Interviewer: The target is the damage-inducible protein CinA from Gammaproteobacteria: MPITSAMGAQVATLAALLQARRATLATAESCTGGWVAKALTDRPGSSAWFMGGIVCYSNQAKQDLLGVPAAMLAEHGAVSEPVVQVLAAEARRRLGASLAVSISGIAGPGGGSADKPVGLVWFGWDDVSGSSTESRVFEGGREAVREQSVRHALAGCIARAESMAQCADY

The starting design is a 69-residue minibinder: SEKVVIEHEGLTLTIEISDDGKRLIAKIENDPGGQIIMIMTVEDEEELEEALELMRDMFENLAEDINRS

Co-folded model of the target and the binder:
């Protein structure tokens, strides 16, 4: 799980934003396998704002660790908007964070379908103001899809942290 | 279940591994009640070894941070 200079810069930006807001971060990862958490903890000082992470590959792990309803997985599949919304919300609640990010996707080489091609990745973010989700279809092999997913998850965390109220004196 | 214990910078990481070898819970000791820093699921022994390396690396970084504060 290489930490590129681009990821390092993203984490530096995110750390500054979170600390200025006295905010904290948790992660829920599936296809990225803990790579987001690795990038976060490689930065010195992360113990001040990183609350922890959960890696849940199987549908059973998503249910057991993060409370995803079995009916939701049956209806929408694990790589879907409602599932990543629950993953982010439950990671935030269970780890006691201000912001959480979730990632669920099809990194390949197999596992795709006509409706959900290889490279499809859903993202969720949850914070005090509510939740948001995005999807992307990334190009490249398994490692490339995973790396792009890490960078997109971090970019989304930065955008959400920028929108949080700063702890300003007034 | 099995337990792996790693010490770094005066702090202790305990990794609890489920009986089937597919779930790992990493917890830093030396806090009241300890602090869970990572829960991972893995599908085979190769992934288990990779997860243990990841948890050790994350722990060593966090332990150095905690000791400096």
């Amino acid at each position: 799980m290489p930490i590129t200079s681009a990821m390092g810069a993203q984490v530096a930006t995110l750390a500054a934003l979170l600390q200025a807001r006295r905010a904290t971060l948790a992660t829920a990862e599936s296809c990225t396998g803990g790579w987001v958490a690795k990038a976060l903890t490689d930065r010195p000082g992360s113990s001040a704002w990183f609350m922890g992470g959960i890696v849940c590959y199987s549908n059973q792990a998503k249910q057991d660790l993060l409370g995803v309803p079995a009916a939701m997985l049956a209806e929408h599949g694990a790589v879907s908007e409602p599932v990543v919304q629950v993953l982010a919300a439950e990671a935030r609640r269970r780890l006691g964070a201000s912001l959480a990010v979730s990632i669920s996707g099809i990194a390949g080489p197999g596992g795709g379908s006509a409706d959900k091609p290889v490279g499809l990745v859903w993202f969720g973010w949850d914070d005090v103001s509510g939740s948001s989700t995005e999807s992307r279809v990334f190009e490249g092999g398994r490692e490339a899809v995973r790396e792009q997913s890490v960078r997109h998850a971090l970019a989304g965390c930065i955008a959400r942290a920028e929108s949080m109220a700063q702890c300003a004196d007034y | 279940s099995e337990k792996v214990v790693i010490e770094h910078e005066g702090l202790t990481l305990t990794i609890e591994i489920s009986d089937d070898g597919k779930r790992l819970i990493a917890k830093i000791e030396n806090d009241p009640g300890g602090q869970i820093i990572m829960i991972m699921t893995v599908e085979d022994e190769e992934e288990l070894e990779e997860a243990l390396e990841l948890m050790r690396d994350m722990f060593e970084n966090l332990a150095e941070d905690i000791n400096r504060s």

How does it sit on the target?

Designer: Its fourth strand pairs with the target strand at G53 and V55. Its helix lies across target G34, A37, K38 and T41, and binder D65 hydrogen-bonds to the target backbone from G45 to S47. All structures and outcomes here are model predictions, untested by experiment.

Interviewer: What happens with the binder mutations I28P, G34A and I37L?

Designer: Of these residues, only I37 has a steady contact, a backbone hydrogen bond to target G53. The candidate is a better predicted binder and becomes the baseline. L37 keeps that bond, while binder R23 and M38 gain contacts with target L65 and A37, respectively. No single mutation can be credited.

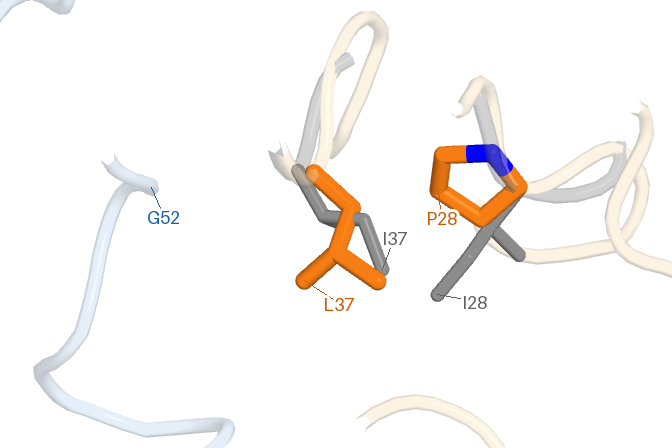
I37L and I28P with target G52, showing old side chains in gray, new ones in orange and target residues in blue. The close-ups each come from a single predicted structure, whose polar contacts are dashed; only those that persist from model to model count as bonds in the text.

Interviewer: What about I39A?

Designer: I39 pairs with the backbone of target G53 and V55 and rests against target I54 and L65. Predicted affinity is about the same, so the baseline stays. Alanine keeps those contacts despite losses elsewhere, suggesting that bulk is unnecessary here.

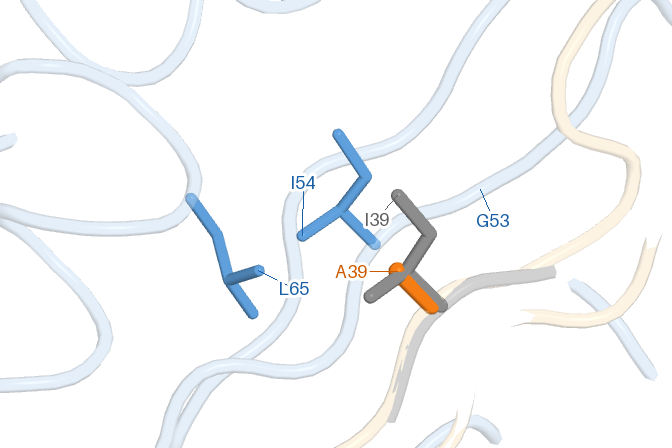
I39A with target G53, I54 and L65.

Interviewer: And I36F with D57T?

Designer: I36 grazes target M51 and G52, and D57 grazes target K38. Predicted binding is weaker. F36 still brushes target M51, as T57 does target K38, so the contacts hardly explain the loss.

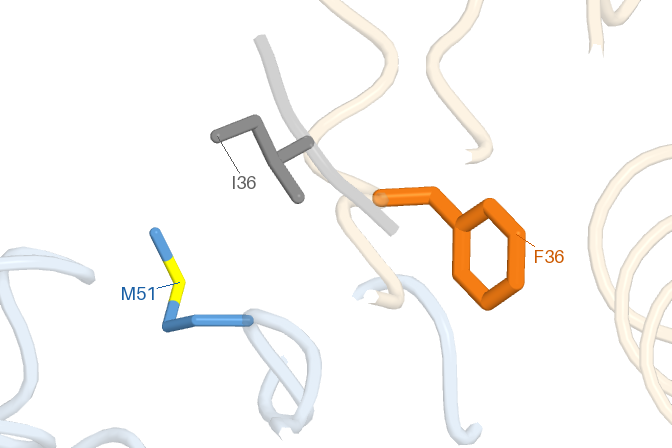
I36F with target M51, the old binder superimposed on the new pose.

Interviewer: How do E43N and L54P fare?

Designer: E43 has no lasting contact, while L54, in the helix, lies against target G34 and K38. This candidate is a far poorer predicted binder, with no reliable placement on the target. Proline probably disrupts the helix, though its effect is not isolated.

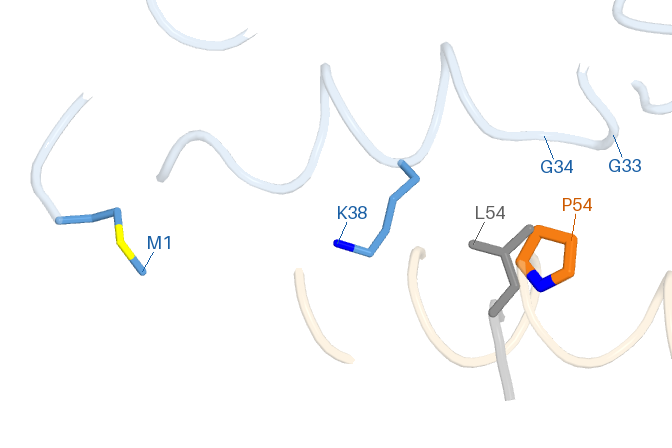
L54P with target M1, G33, G34 and K38.

Interviewer: What does I39V do?

Designer: It shortens the isoleucine beside target I54 and L65. Predicted binding is essentially unchanged, and the baseline stands. Valine preserves the local packing and strand pairing, as alanine does. Elsewhere, binder I66 reaches target S47 and binder M38 leaves target A37.

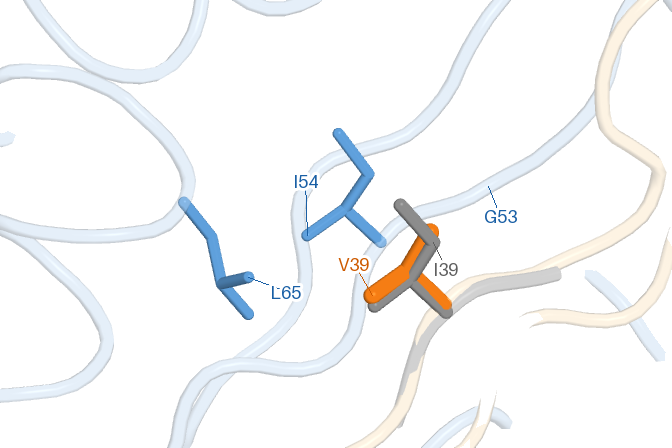
I39V with target G53, I54 and L65.

Interviewer: And N61E, on the helix?

Designer: N61 hydrogen-bonds to target D42. The mutation is predicted to diminish binding. Glutamate only skims target T41 and D42, and binder D65 loses its bond to target S47. The likely cause is replacing a hydrogen-bond donor with a negative charge beside an aspartate.

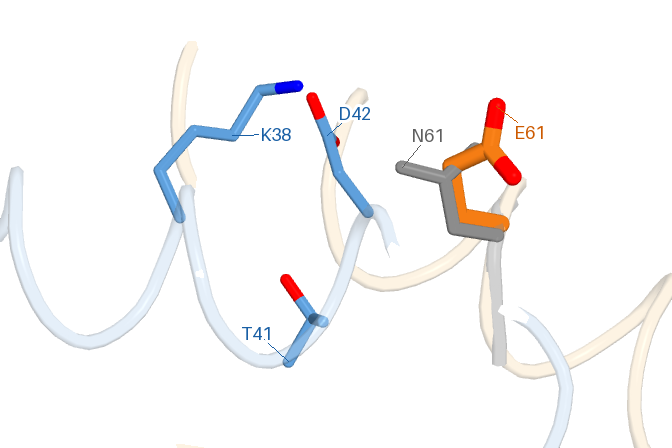
N61E with target K38, T41 and D42.

Interviewer: What about I36L with M38L?

Designer: I36 lightly touches target M51 and G52, and M38 sits against target A37 and G53. Predicted affinity is lower. L36 gains target F50 and binder L37 gains target M51 and L95, but L38 merely brushes target G53. Losing methionine's reach may outweigh those gains.

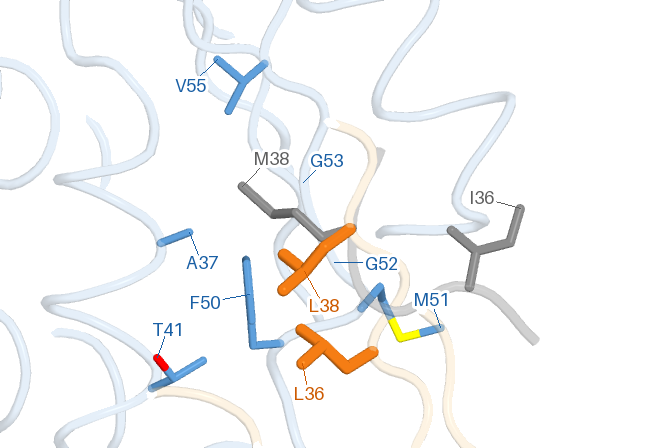
M38L and I36L with target residues including A37, F50, M51 and G53.

Interviewer: How about M58Q and L62I?

Designer: M58 covers target A37 and T41, and L62 covers target T41, S46 and S47. The candidate is expected to be a much weaker binder, and its pose is uncertain. A polar glutamine may suit this packed surface poorly, or isoleucine's branching may fit badly at 62.

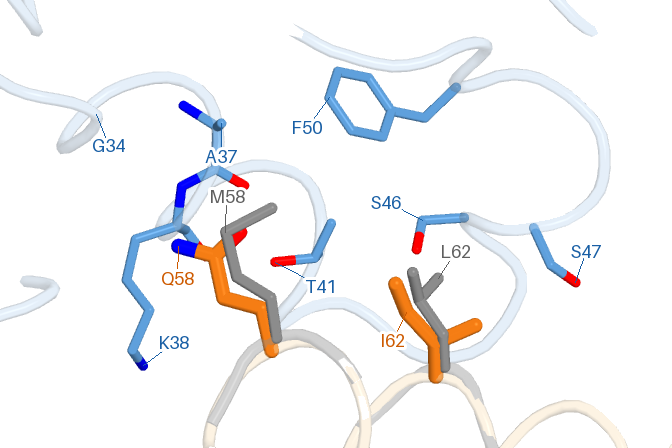
M58Q and L62I overlaid on the baseline pose, with target A37, T41, S46 and S47.

Interviewer: And I39P with L54I?

Designer: I39 pairs with target G53 and V55, while L54 contacts target G34 and K38. Predicted binding is far weaker, with no dependable pose. Proline lacks the backbone NH used in strand pairing, a plausible cause, although L54I may contribute.

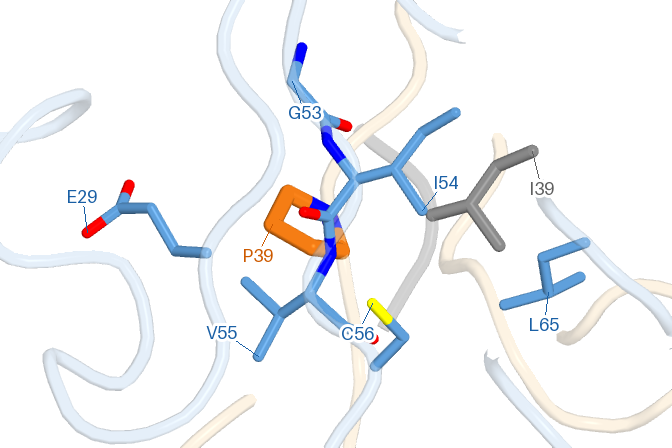
I39P overlaid on the baseline pose, with target G53, I54, V55 and L65.

Interviewer: What comes of I39H, T41V and D65L?

Designer: Binder I39 and T41 both bond to the backbone of target V55, and D65 to that of target G45, S46 and S47. Predicted affinity is much lower, and the binder cannot be placed reliably. Leucine cannot reproduce aspartate's side-chain hydrogen bonds, but either strand mutation could also matter.

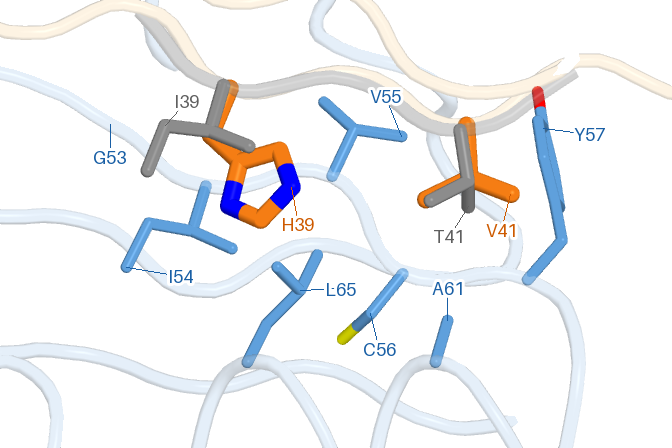
T41V and I39H overlaid on the baseline pose, with target V55, Y57, A61 and L65.

Interviewer: And I39L, L54V and D65Y?

Designer: I39 touches target I54 and L65, L54 touches target G34 and K38, and D65 engages target P44 through S47. This is a poorer predicted binder whose placement is unclear. Tyrosine may fit aspartate's site badly, and valine is less suited to helices than leucine, but the effects cannot be separated.

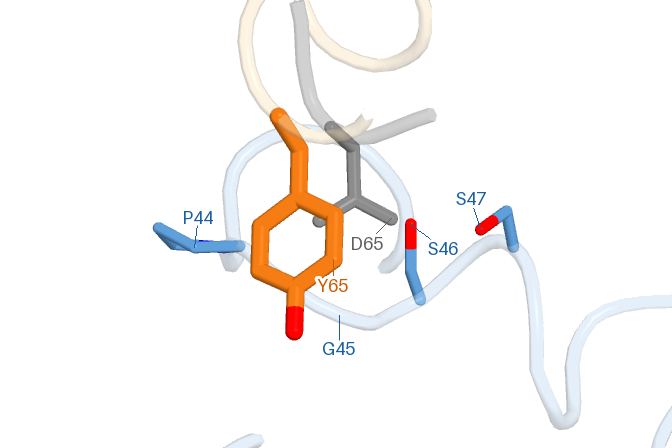
D65Y overlaid on the baseline pose, with target P44, G45, S46 and S47.

Interviewer: What does M58I do?

Designer: M58 rests on target A37 and T41. The mutation is predicted to boost binding greatly, and this candidate becomes the baseline. Isoleucine keeps those contacts and adds target K38, against which binder D57 now also settles. A compact hydrophobic side chain probably seats the helix better, even though binder M38 loses target A37 and binder T41 loses a bond to target V55.

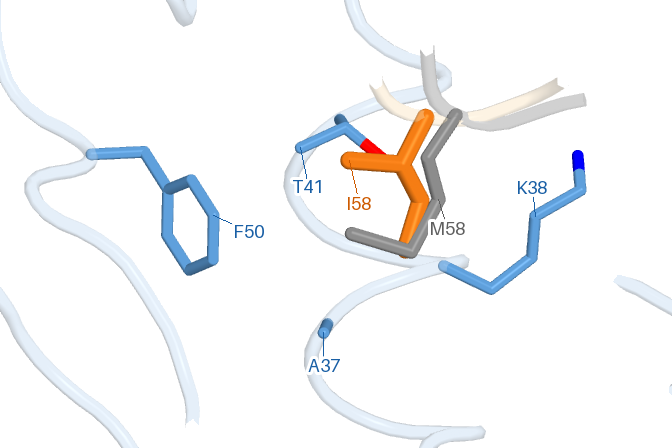
M58I with target A37, K38, T41 and F50.

Interviewer: How about R23A with D65E?

Designer: R23 forms a salt bridge with target D64 and touches target L65, while D65 bonds to target G45 through S47. Predicted binding is much weaker, and no trustworthy pose emerges. Alanine cannot form the salt bridge, and glutamate may be too long for aspartate's site. Either could be responsible.

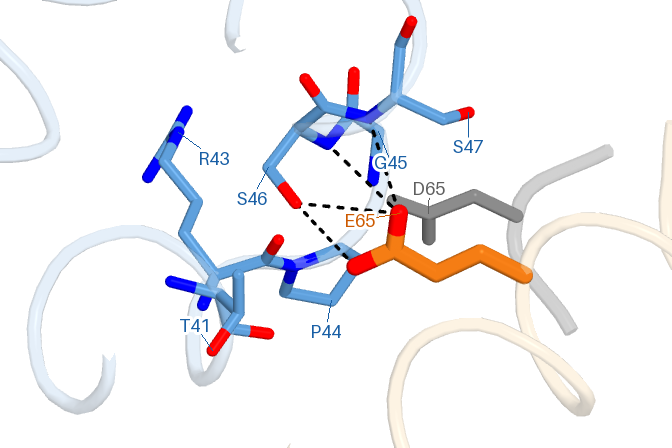
D65E with target P44, G45, S46 and S47.

Interviewer: And R23K, Q35I and L54V?

Designer: R23 pairs with target D64, Q35 skims target M51 and L95, and L54 meets target M1, G34 and K38. The candidate is a far poorer predicted binder. Its pose is unresolved, so contacts offer no explanation. Every candidate replacing L54 has lost ground, but always with other mutations present.

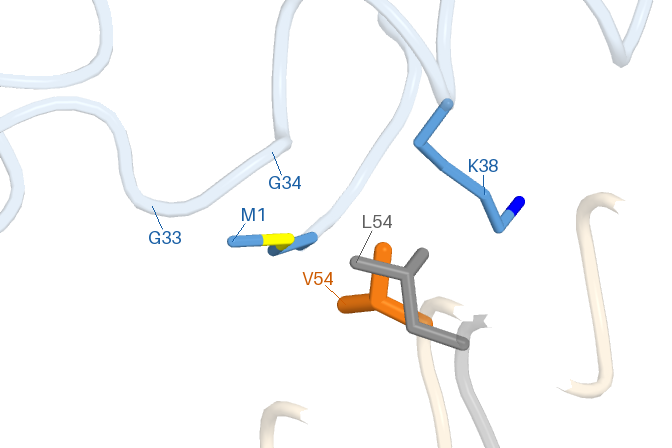
L54V with target M1, G33, G34 and K38.

Interviewer: What about I39A together with T41Y?

Designer: I39 lies against target I54 and L65. Binder T41 bonds to the backbone of target V55 and Y57 and touches target A61. Predicted affinity is higher, making this the baseline. A39 retains its strand pairing and its contact with target L65. Y41 gives up the backbone bonds but spreads over target Q60, A61, D64 and L65, hydrogen-bonding to D64, and binder I36 gains target L95. Alanine may leave room for the ring, though neither mutation is isolated on this background.

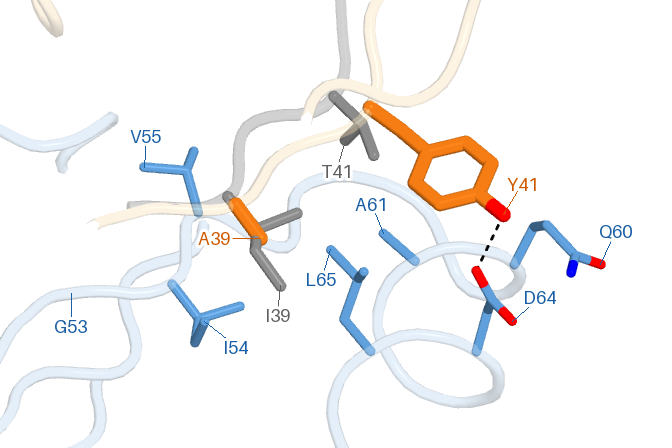
T41Y and I39A with target V55, Q60, A61, D64 and L65.

Interviewer: And Y41D?

Designer: Y41 covers target Q60, A61, D64 and L65. Predicted binding is about the same, so tyrosine stays. Aspartate restores backbone pairing with target V55 and hydrogen-bonds to target Y57 and S58. These polar contacts seem to compensate for the lost ring.

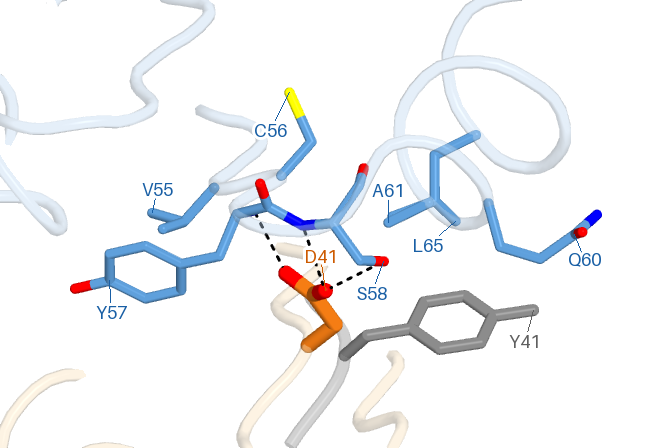
Y41D with target V55, C56, Y57, S58 and A61.

Interviewer: Which design is best overall?

Designer: The one carrying I28P, G34A, I37L, I39A, T41Y and M58I. It has a confidently modelled interface and is expected to be a far stronger binder than the start: SEKVVIEHEGLTLTIEISDDGKRLIAKPENDPGAQILMAMYVEDEEELEEALELMRDIFENLAEDINRS

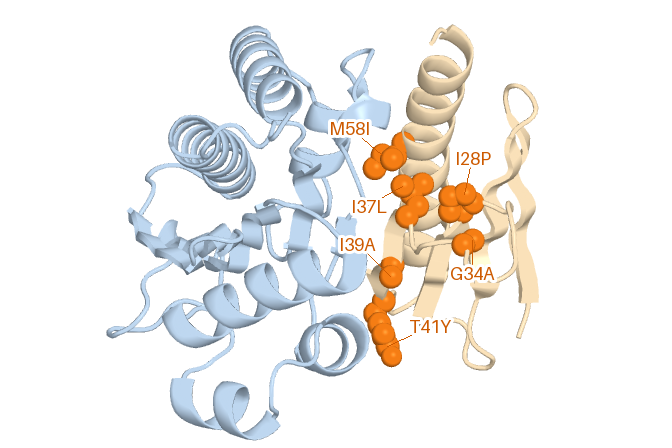
The final complex, with the target pale blue, the binder pale orange and side chains that differ from the start as orange spheres.

Interviewer: What does this target want from a binder?

Designer: The predictions favor a strand paired with target G53 and V55 through binder positions 37 and 39. Alanine, valine or isoleucine serves at 39. Alongside A39, position 41 takes either tyrosine against the target helix or aspartate making polar contacts. On the binder helix, the clearest single gain is isoleucine at 58, against target A37, K38 and T41, and asparagine is preferred to glutamate at 61, facing target D42.

Less certainly, because those mutations come in groups, the predictions favor keeping binder M38, L54 and L62 for packing, R23 opposite target D64, and the short D65 against the target backbone at G45 to S47. With the same caveat, they argue against a polar residue at 58 and against proline in the pairing strand or the helix.